Q: The target is a co-chaperone DjlA N-terminal domain-containing protein from Bacteroidales.

Target sequence: MDFLEQFVTLTVATVKADREMSQKEIDTIVLLAEGLKLDTETVAKAIKTKMYQHDSAEAIARSVAAENKLVIMQACILVALADNKLKMQEVEFLNKINAALGLPQAAFVLAIASVCQNNPQIEIEGNVTNSDKKD

Starting nanobody, numbered sequentially: QVQLQESGGGLVQPGGSLRLSCAASGTSSLSILVGWYRQAPGKERELVASILLLGDTNYAESVEGRFTISRDNVKNTLYLQMNSLKPEDTAMYYCRDFFTGSWGQGTQVTVSS

A model of the two together, with the target as the first chain:
Amino acid sequence: MDFLEQFVTLTVATVKADREMSQKEIDTIVLLAEGLKLDTETVAKAIKTKMYQHDSAEAIARSVAAENKLVIMQACILVALADNKLKMQEVEFLNKINAALGLPQAAFVLAIASVCQNNPQIEIEGNVTNSDKKD
Amino acid sequence: QVQLQESGGGLVQPGGSLRLSCAASGTSSLSILVGWYRQAPGKERELVASILLLGDTNYAESVEGRFTISRDNVKNTLYLQMNSLKPEDTAMYYCRDFFTGSWGQGTQVTVSS
Repeated sequence: MDFLEQFVTLTVATVKADREMSQKEIDTIVLLAEGLKLDTETVAKAIKTKMYQHDSAEAIARSVAAENKLVIMQACILVALADNKLKMQEVEFLNKINAALGLPQAAFVLAIASVCQNNPQIEIEGNVTNSDKKD
Repeated sequence: QVQLQESGGGLVQPGGSLRLSCAASGTSSLSILVGWYRQAPGKERELVASILLLGDTNYAESVEGRFTISRDNVKNTLYLQMNSLKPEDTAMYYCRDFFTGSWGQGTQVTVSS
């Protein structure tokens, strides 16, 4: 399984993890592919295929080459945050993927914290806006 | 909305150097993945370089070895150091946030004798 297929498989698995798939998340996969110099037509076709497949995301994450681990972890985080919400189901999934990639938990926490600090509009589940800060 | 503002463009002779900057304004910040595009007259915008928060950069083959992308996350600023400039590098340069899809307004680079 090449990097493009690993990228699509793991980002699509992230879309599936919260059971509330959004078109924004899918669009984000294609946008990230462009920024990573992946062929976006091939990525778009692969998304359609992977949407209906049941791959083991953890097994695929364990096979990712060392140089690609941080790229994939960051891509999955961005896809999870595409609709400006971070749900506990997504956090649990991302933590499992980060562990399967063999990355330290600190890398995962740093990346999420950085995105949240840089994007205050993101709503975090379990930190519901009790004062209507986000609504 | 992320608002992006490019600066640092100008007129330069072949072989010269420029440093482009892209600042995120207001409460906005640079995303995990950000990059530079360019558009020459009559051509499509093309990706020049991109950079992740943690680790990797990507470069178009035409600029690799000559251009260096970097980011300062304290200042929320993206940079493009352009060395050994050629006339074919003449273009409007745009920064892009790959999380929101937002574009800056662009800064003109003209490489001419």

A: All structures and outcomes here are computed predictions, not binding measurements.

Q: What does N58L/D97N do to the nanobody?

A: Asn58 in CDR2 rests against the target's Leu36 and Lys37, while Asp97 in CDR3 only grazes target Leu31. Predicted binding is far weaker, so the starting design remains the running best. The mutant has no reliable placement on the target, and neither edit can be singled out.

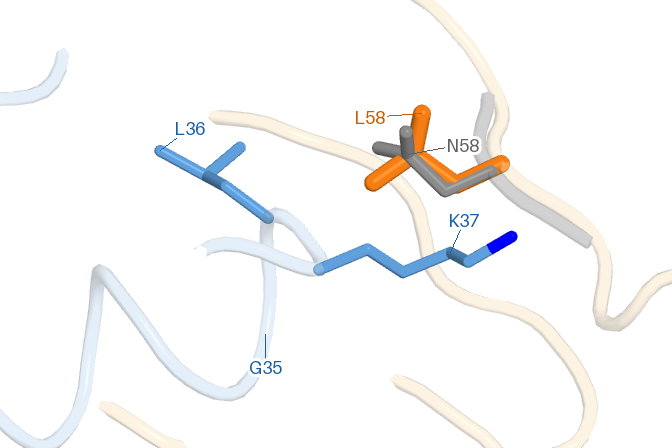
N58L overlaid on the earlier pose, with the old side chain gray, the new one orange and target Gly35, Leu36 and Lys37 blue. In every panel, a dashed line is a polar contact in that particular model; only those that persist from model to model count as bonds in the text.

Q: What about I32V/L54F?

A: Ile32 in CDR1 touches target Gln74, Leu78 and Val115; Leu54 in CDR2 meets Gln74 through packing and a backbone hydrogen bond. The modelled interface improves, and both edits are carried forward. Val32 keeps the same partners, while Phe54 retains the bond and adds target Leu70 and Ala111. The ring plausibly covers more nonpolar surface, though either edit could contribute.

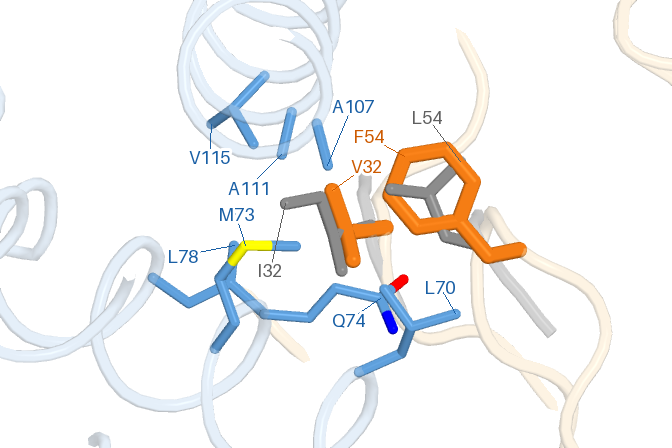
I32V/L54F among target residues including Leu70, Gln74, Leu78, Ala111 and Val115.

Q: How does S29E/R96M fare?

A: Ser29 in CDR1 hydrogen-bonds to target Asn118, and Arg96 in CDR3 forms a salt bridge with target Glu34. The modelled interface deteriorates sharply, leaving no dependable pose. Uncharged methionine cannot keep the salt bridge, a possible cause, but the new glutamate may also matter.

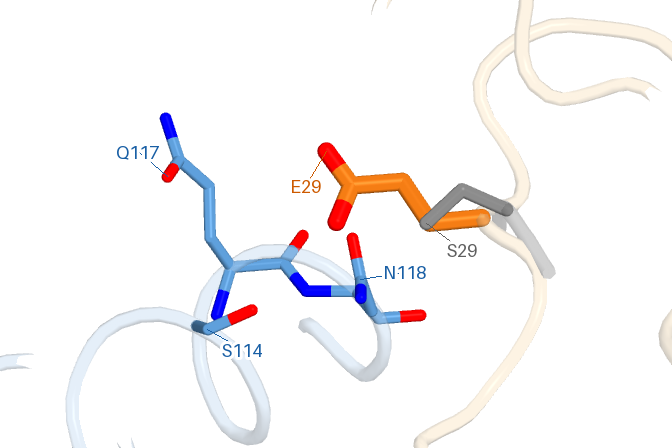
S29E overlaid on the earlier pose, near target Ser114, Gln117 and Asn118.

Q: And L52F/F54L, both in CDR2?

A: Leu52 sits against target Leu36, Val71 and Gln74, and Phe54 against target Leu70, Gln74 and Ala111. Predicted binding is weaker than for the running best. Phe52 keeps the same neighbours, while Leu54 trades target Ala111 for Leu110. The binder's Leu53 also loses a backbone hydrogen bond to Gln74, and its Leu33 loses packing with target Gly35 and Leu36. This mutant alone cannot separate the edits.

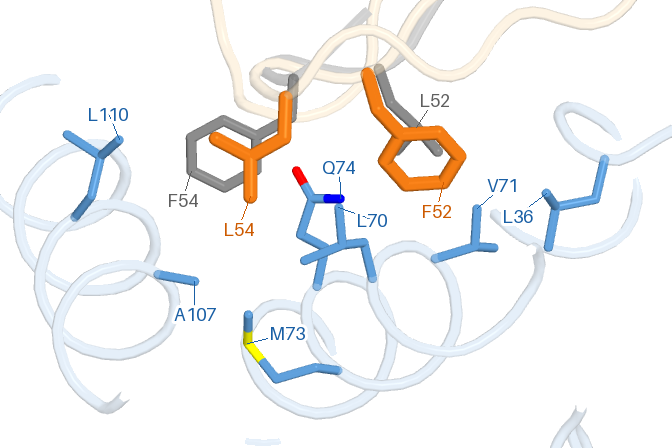
L52F/F54L with target residues including Leu36, Leu70, Val71, Gln74 and Leu110.

Q: What happens with L52Q?

A: This replaces the leucine beside target Leu36, Val71 and Gln74. Predicted binding becomes much weaker, and the binder's position is uncertain. A polar amide probably suits this largely hydrophobic patch poorly.

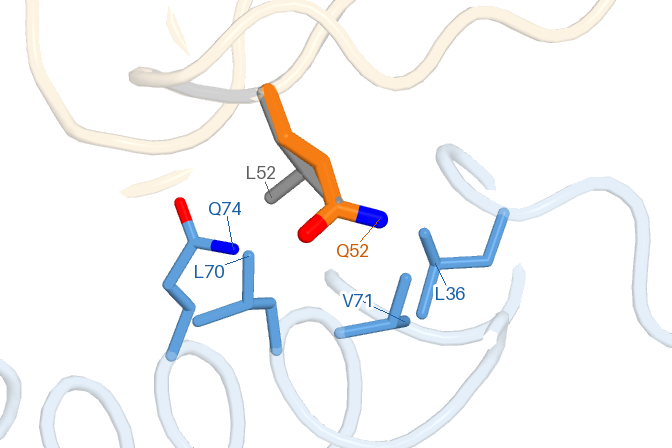
L52Q overlaid on the earlier pose, beside target Leu36, Leu70, Val71 and Gln74.

Q: What is the effect of T100S?

A: Thr100 in CDR3 makes no consistent contact with the target. Predicted binding is essentially unchanged, and the edit is not kept. Ser100 just brushes target Leu31, suggesting the lost methyl group matters little. Binder Ser29 loses its hydrogen bond to target Asn118, and binder Phe99 its contact with target Ile122, without evident cost.

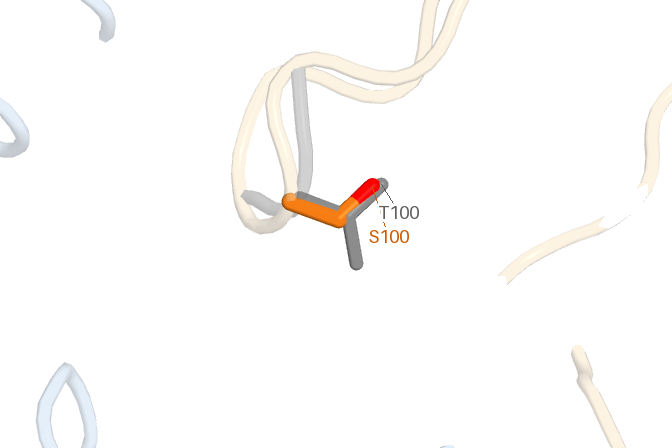
T100S, with no target residue near enough to draw.

Q: How about L52T?

A: The edit again removes the leucine touching target Leu36, Val71 and Gln74. The modelled interface deteriorates severely, and no trustworthy pose emerges. Threonine is shorter and more polar, so, like glutamine, it probably fails to supply the hydrophobic packing.

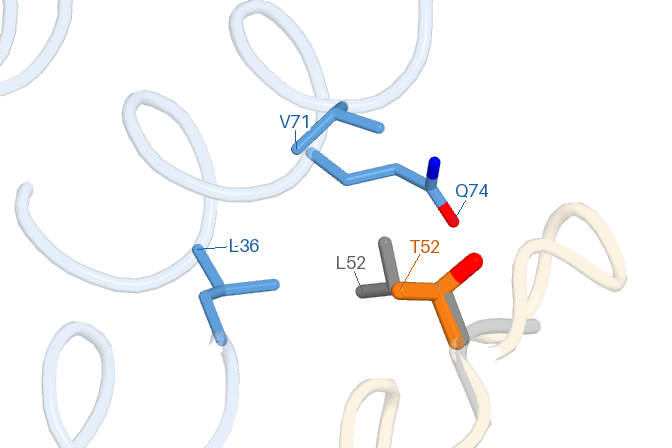
L52T overlaid on the earlier pose, with target Leu36, Val71 and Gln74.

Q: What comes of G101S?

A: Gly101 in CDR3 makes only glancing contact with target Leu31. The mutant's predicted binding is far weaker. Serine touches Leu31 just as lightly, while binder Leu33 and Phe99 lose contact with target Leu36 and Ala82, respectively. The local contacts do not explain so large an effect; perhaps the loop needs glycine's backbone freedom.

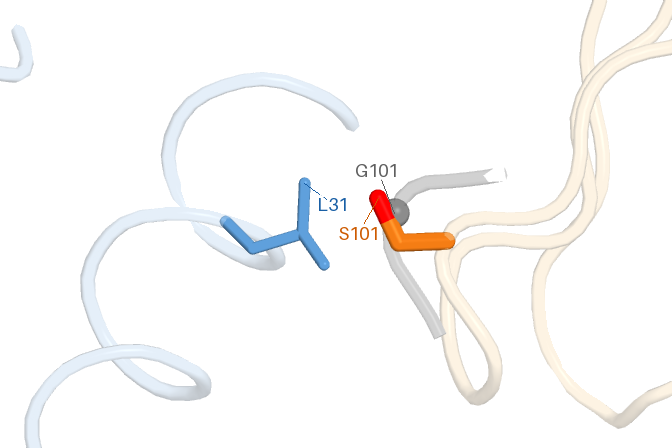
G101S beside target Leu31.

Q: What does L52F do on its own?

A: Leu52 still lies against target Leu36, Val71 and Gln74. With phenylalanine, predicted binding is stronger, and this becomes the running best. The ring has the same partners and may fill the patch more fully. Elsewhere, binder Phe54 gains target Ala107, Phe99 gains target Val115, and Ser29 swaps packing for a backbone hydrogen bond to target Asn118, although binder Leu33 loosens from target Leu32 and Gly35. This points to F54L as the liability in the earlier pair.

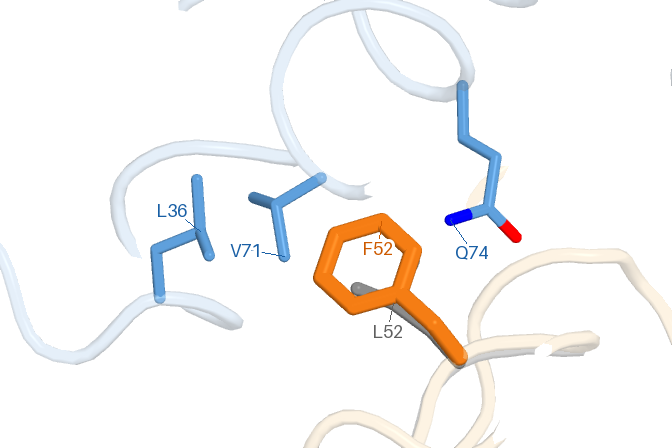
L52F with target Leu36, Val71 and Gln74.

Q: And V32L?

A: Val32 in CDR1 now contacts target Gln74 and Leu78. The modelled interface deteriorates. Leucine additionally reaches target Ala111 and Val115, but binder Ser29 loses its backbone bond to target Asn118. The longer side chain may nudge the loop aside, costing more than the added packing returns.

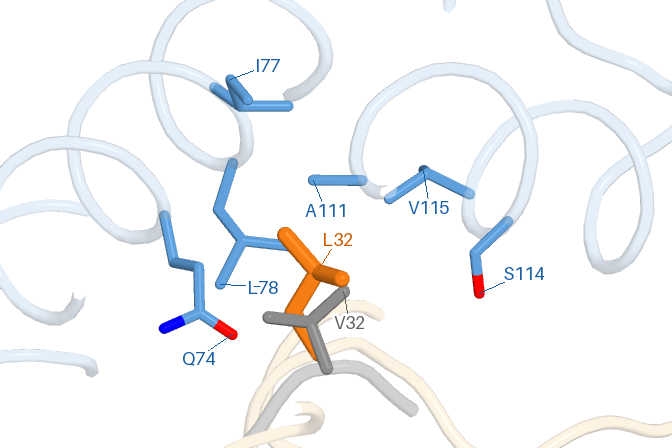
V32L among target residues including Gln74, Leu78, Ala111 and Val115.

Q: How does L30G compare?

A: The backbone of Leu30, in CDR1, hydrogen-bonds to target Asn118. Predicted binding is much weaker than for the running best. Gly30 only skims target Asn118 and Asn119, so glycine may leave the loop too flexible to hold that bond.

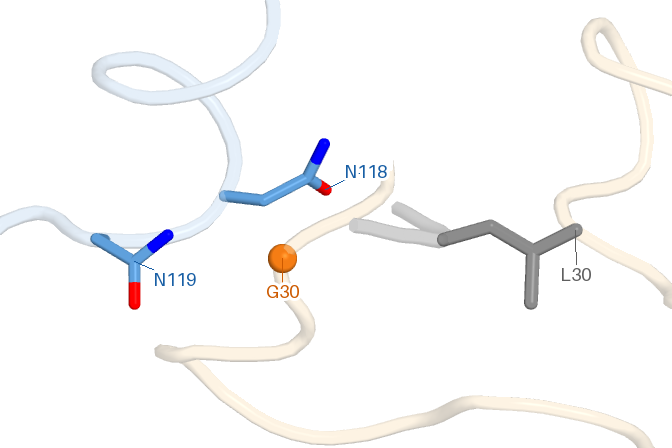
L30G near target Asn118 and Asn119, with the old binder overlaid on the new pose.

Q: What about R96V?

A: Arg96 pairs its positive charge with target Glu34. The modelled interface deteriorates greatly, with no reliable pose. Here the arginine edit stands alone, and both mutants lacking it fare badly, which suggests the salt bridge is an anchor.

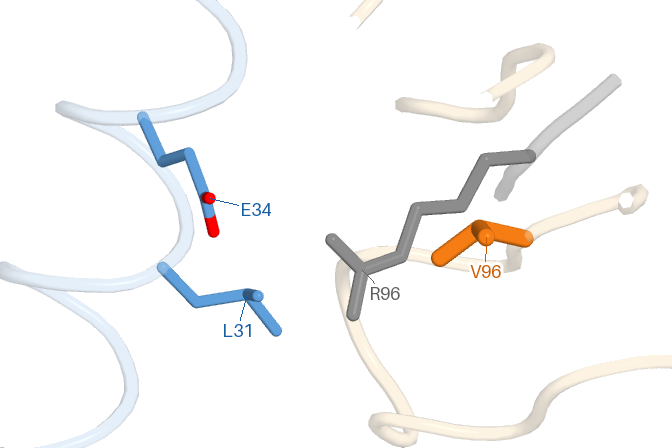
R96V with target Leu31 and Glu34.

Q: What follows from L33F?

A: By now Leu33 in CDR1 hardly reaches target Leu32, Gly35 and Leu78. The modelled interface improves, and the edit joins the running best. Phe33 settles against target Leu32, Gly35 and Leu36. Glycine leaves the helix surface open there, and the larger ring probably fills that space.

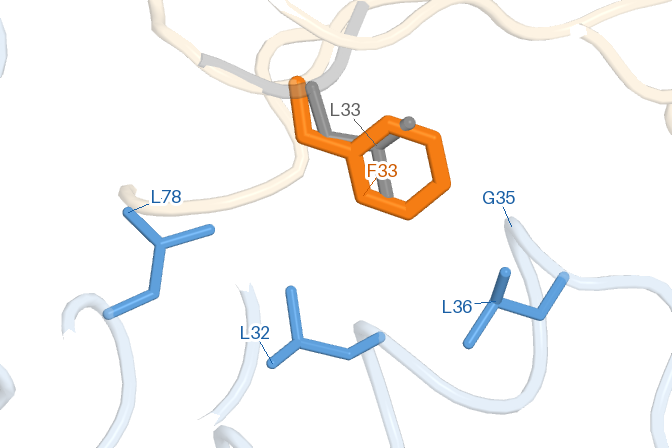
L33F with target Leu32, Gly35, Leu36 and Leu78.

Q: How does F98Q turn out?

A: Phe98 in CDR3 lies on target Leu31 and Gly35. Far weaker predicted binding results. Gln98 hydrogen-bonds to the backbone of Leu31, but the binder shifts, losing backbone bonds from its Ser29 and Leu30 to target Asn118 and from its Leu53 to target Gln74. The new polar contact apparently cannot replace a ring that helps seat the binder.

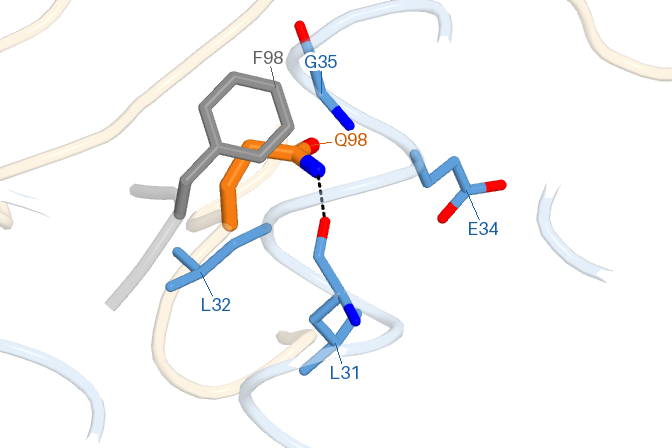
F98Q with target Leu31, Leu32, Glu34 and Gly35.

Q: And F54L/F99L?

A: Phe54 now spans target Leu70, Met73, Gln74, Ala107 and Leu110. Phe99 in CDR3 covers target Leu78, Leu81, Ala82, Val115 and Asn119. The modelled interface deteriorates steeply. Leu54 keeps its backbone bond but loses Met73 and Ala107, and Leu99 retains only Leu78. Both leucines seem too small, though their shares of the loss are unknown.

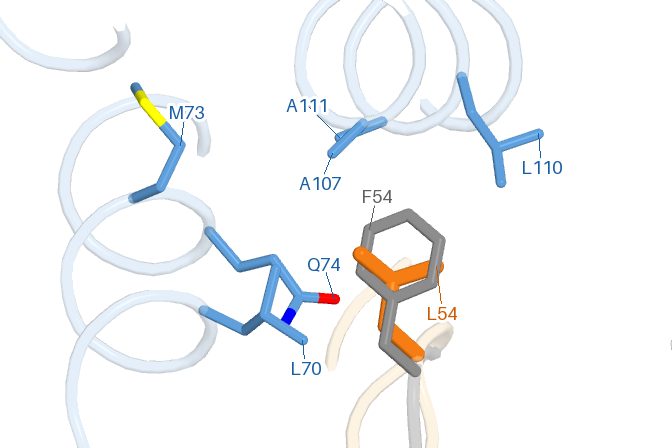
F54L among target residues including Leu70, Met73, Gln74, Ala107 and Leu110.

Q: Which design is best overall?

A: The one carrying I32V/L33F/L52F/L54F, whose predicted binding is far stronger than the starting design's.

Its sequence: QVQLQESGGGLVQPGGSLRLSCAASGTSSLSVFVGWYRQAPGKERELVASIFLFGDTNYAESVEGRFTISRDNVKNTLYLQMNSLKPEDTAMYYCRDFFTGSWGQGTQVTVSS

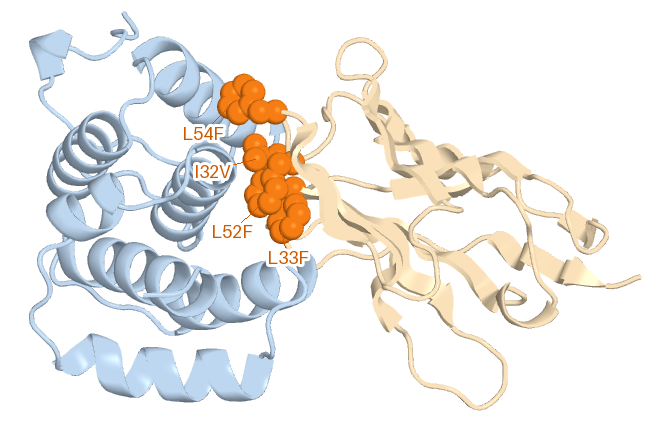
The final complex, with the target pale blue, the binder pale orange and side chains that differ from the start as orange spheres.

Q: What does this target want from a binder?

A: The predictions favor aromatic side chains against its hydrophobic helices: phenylalanine at binder positions 33, 52, 54 and 98, and probably 99, which is edited only in a pair. At position 32, they prefer compact valine to leucine.

Around that core, they favor binder Arg96 opposite target Glu34, and loops that preserve backbone hydrogen bonds to target Asn118 and Gln74. Binder Tyr37, Ser50 and Tyr59 also hydrogen-bond to target Glu34, Gly35 and Lys37, respectively, though no edit probes them.

The predictions disfavor polar side chains at binder positions 52 and 98, shrinking Phe54 to leucine, losing Arg96, introducing glycine at 30 and replacing it with serine at 101.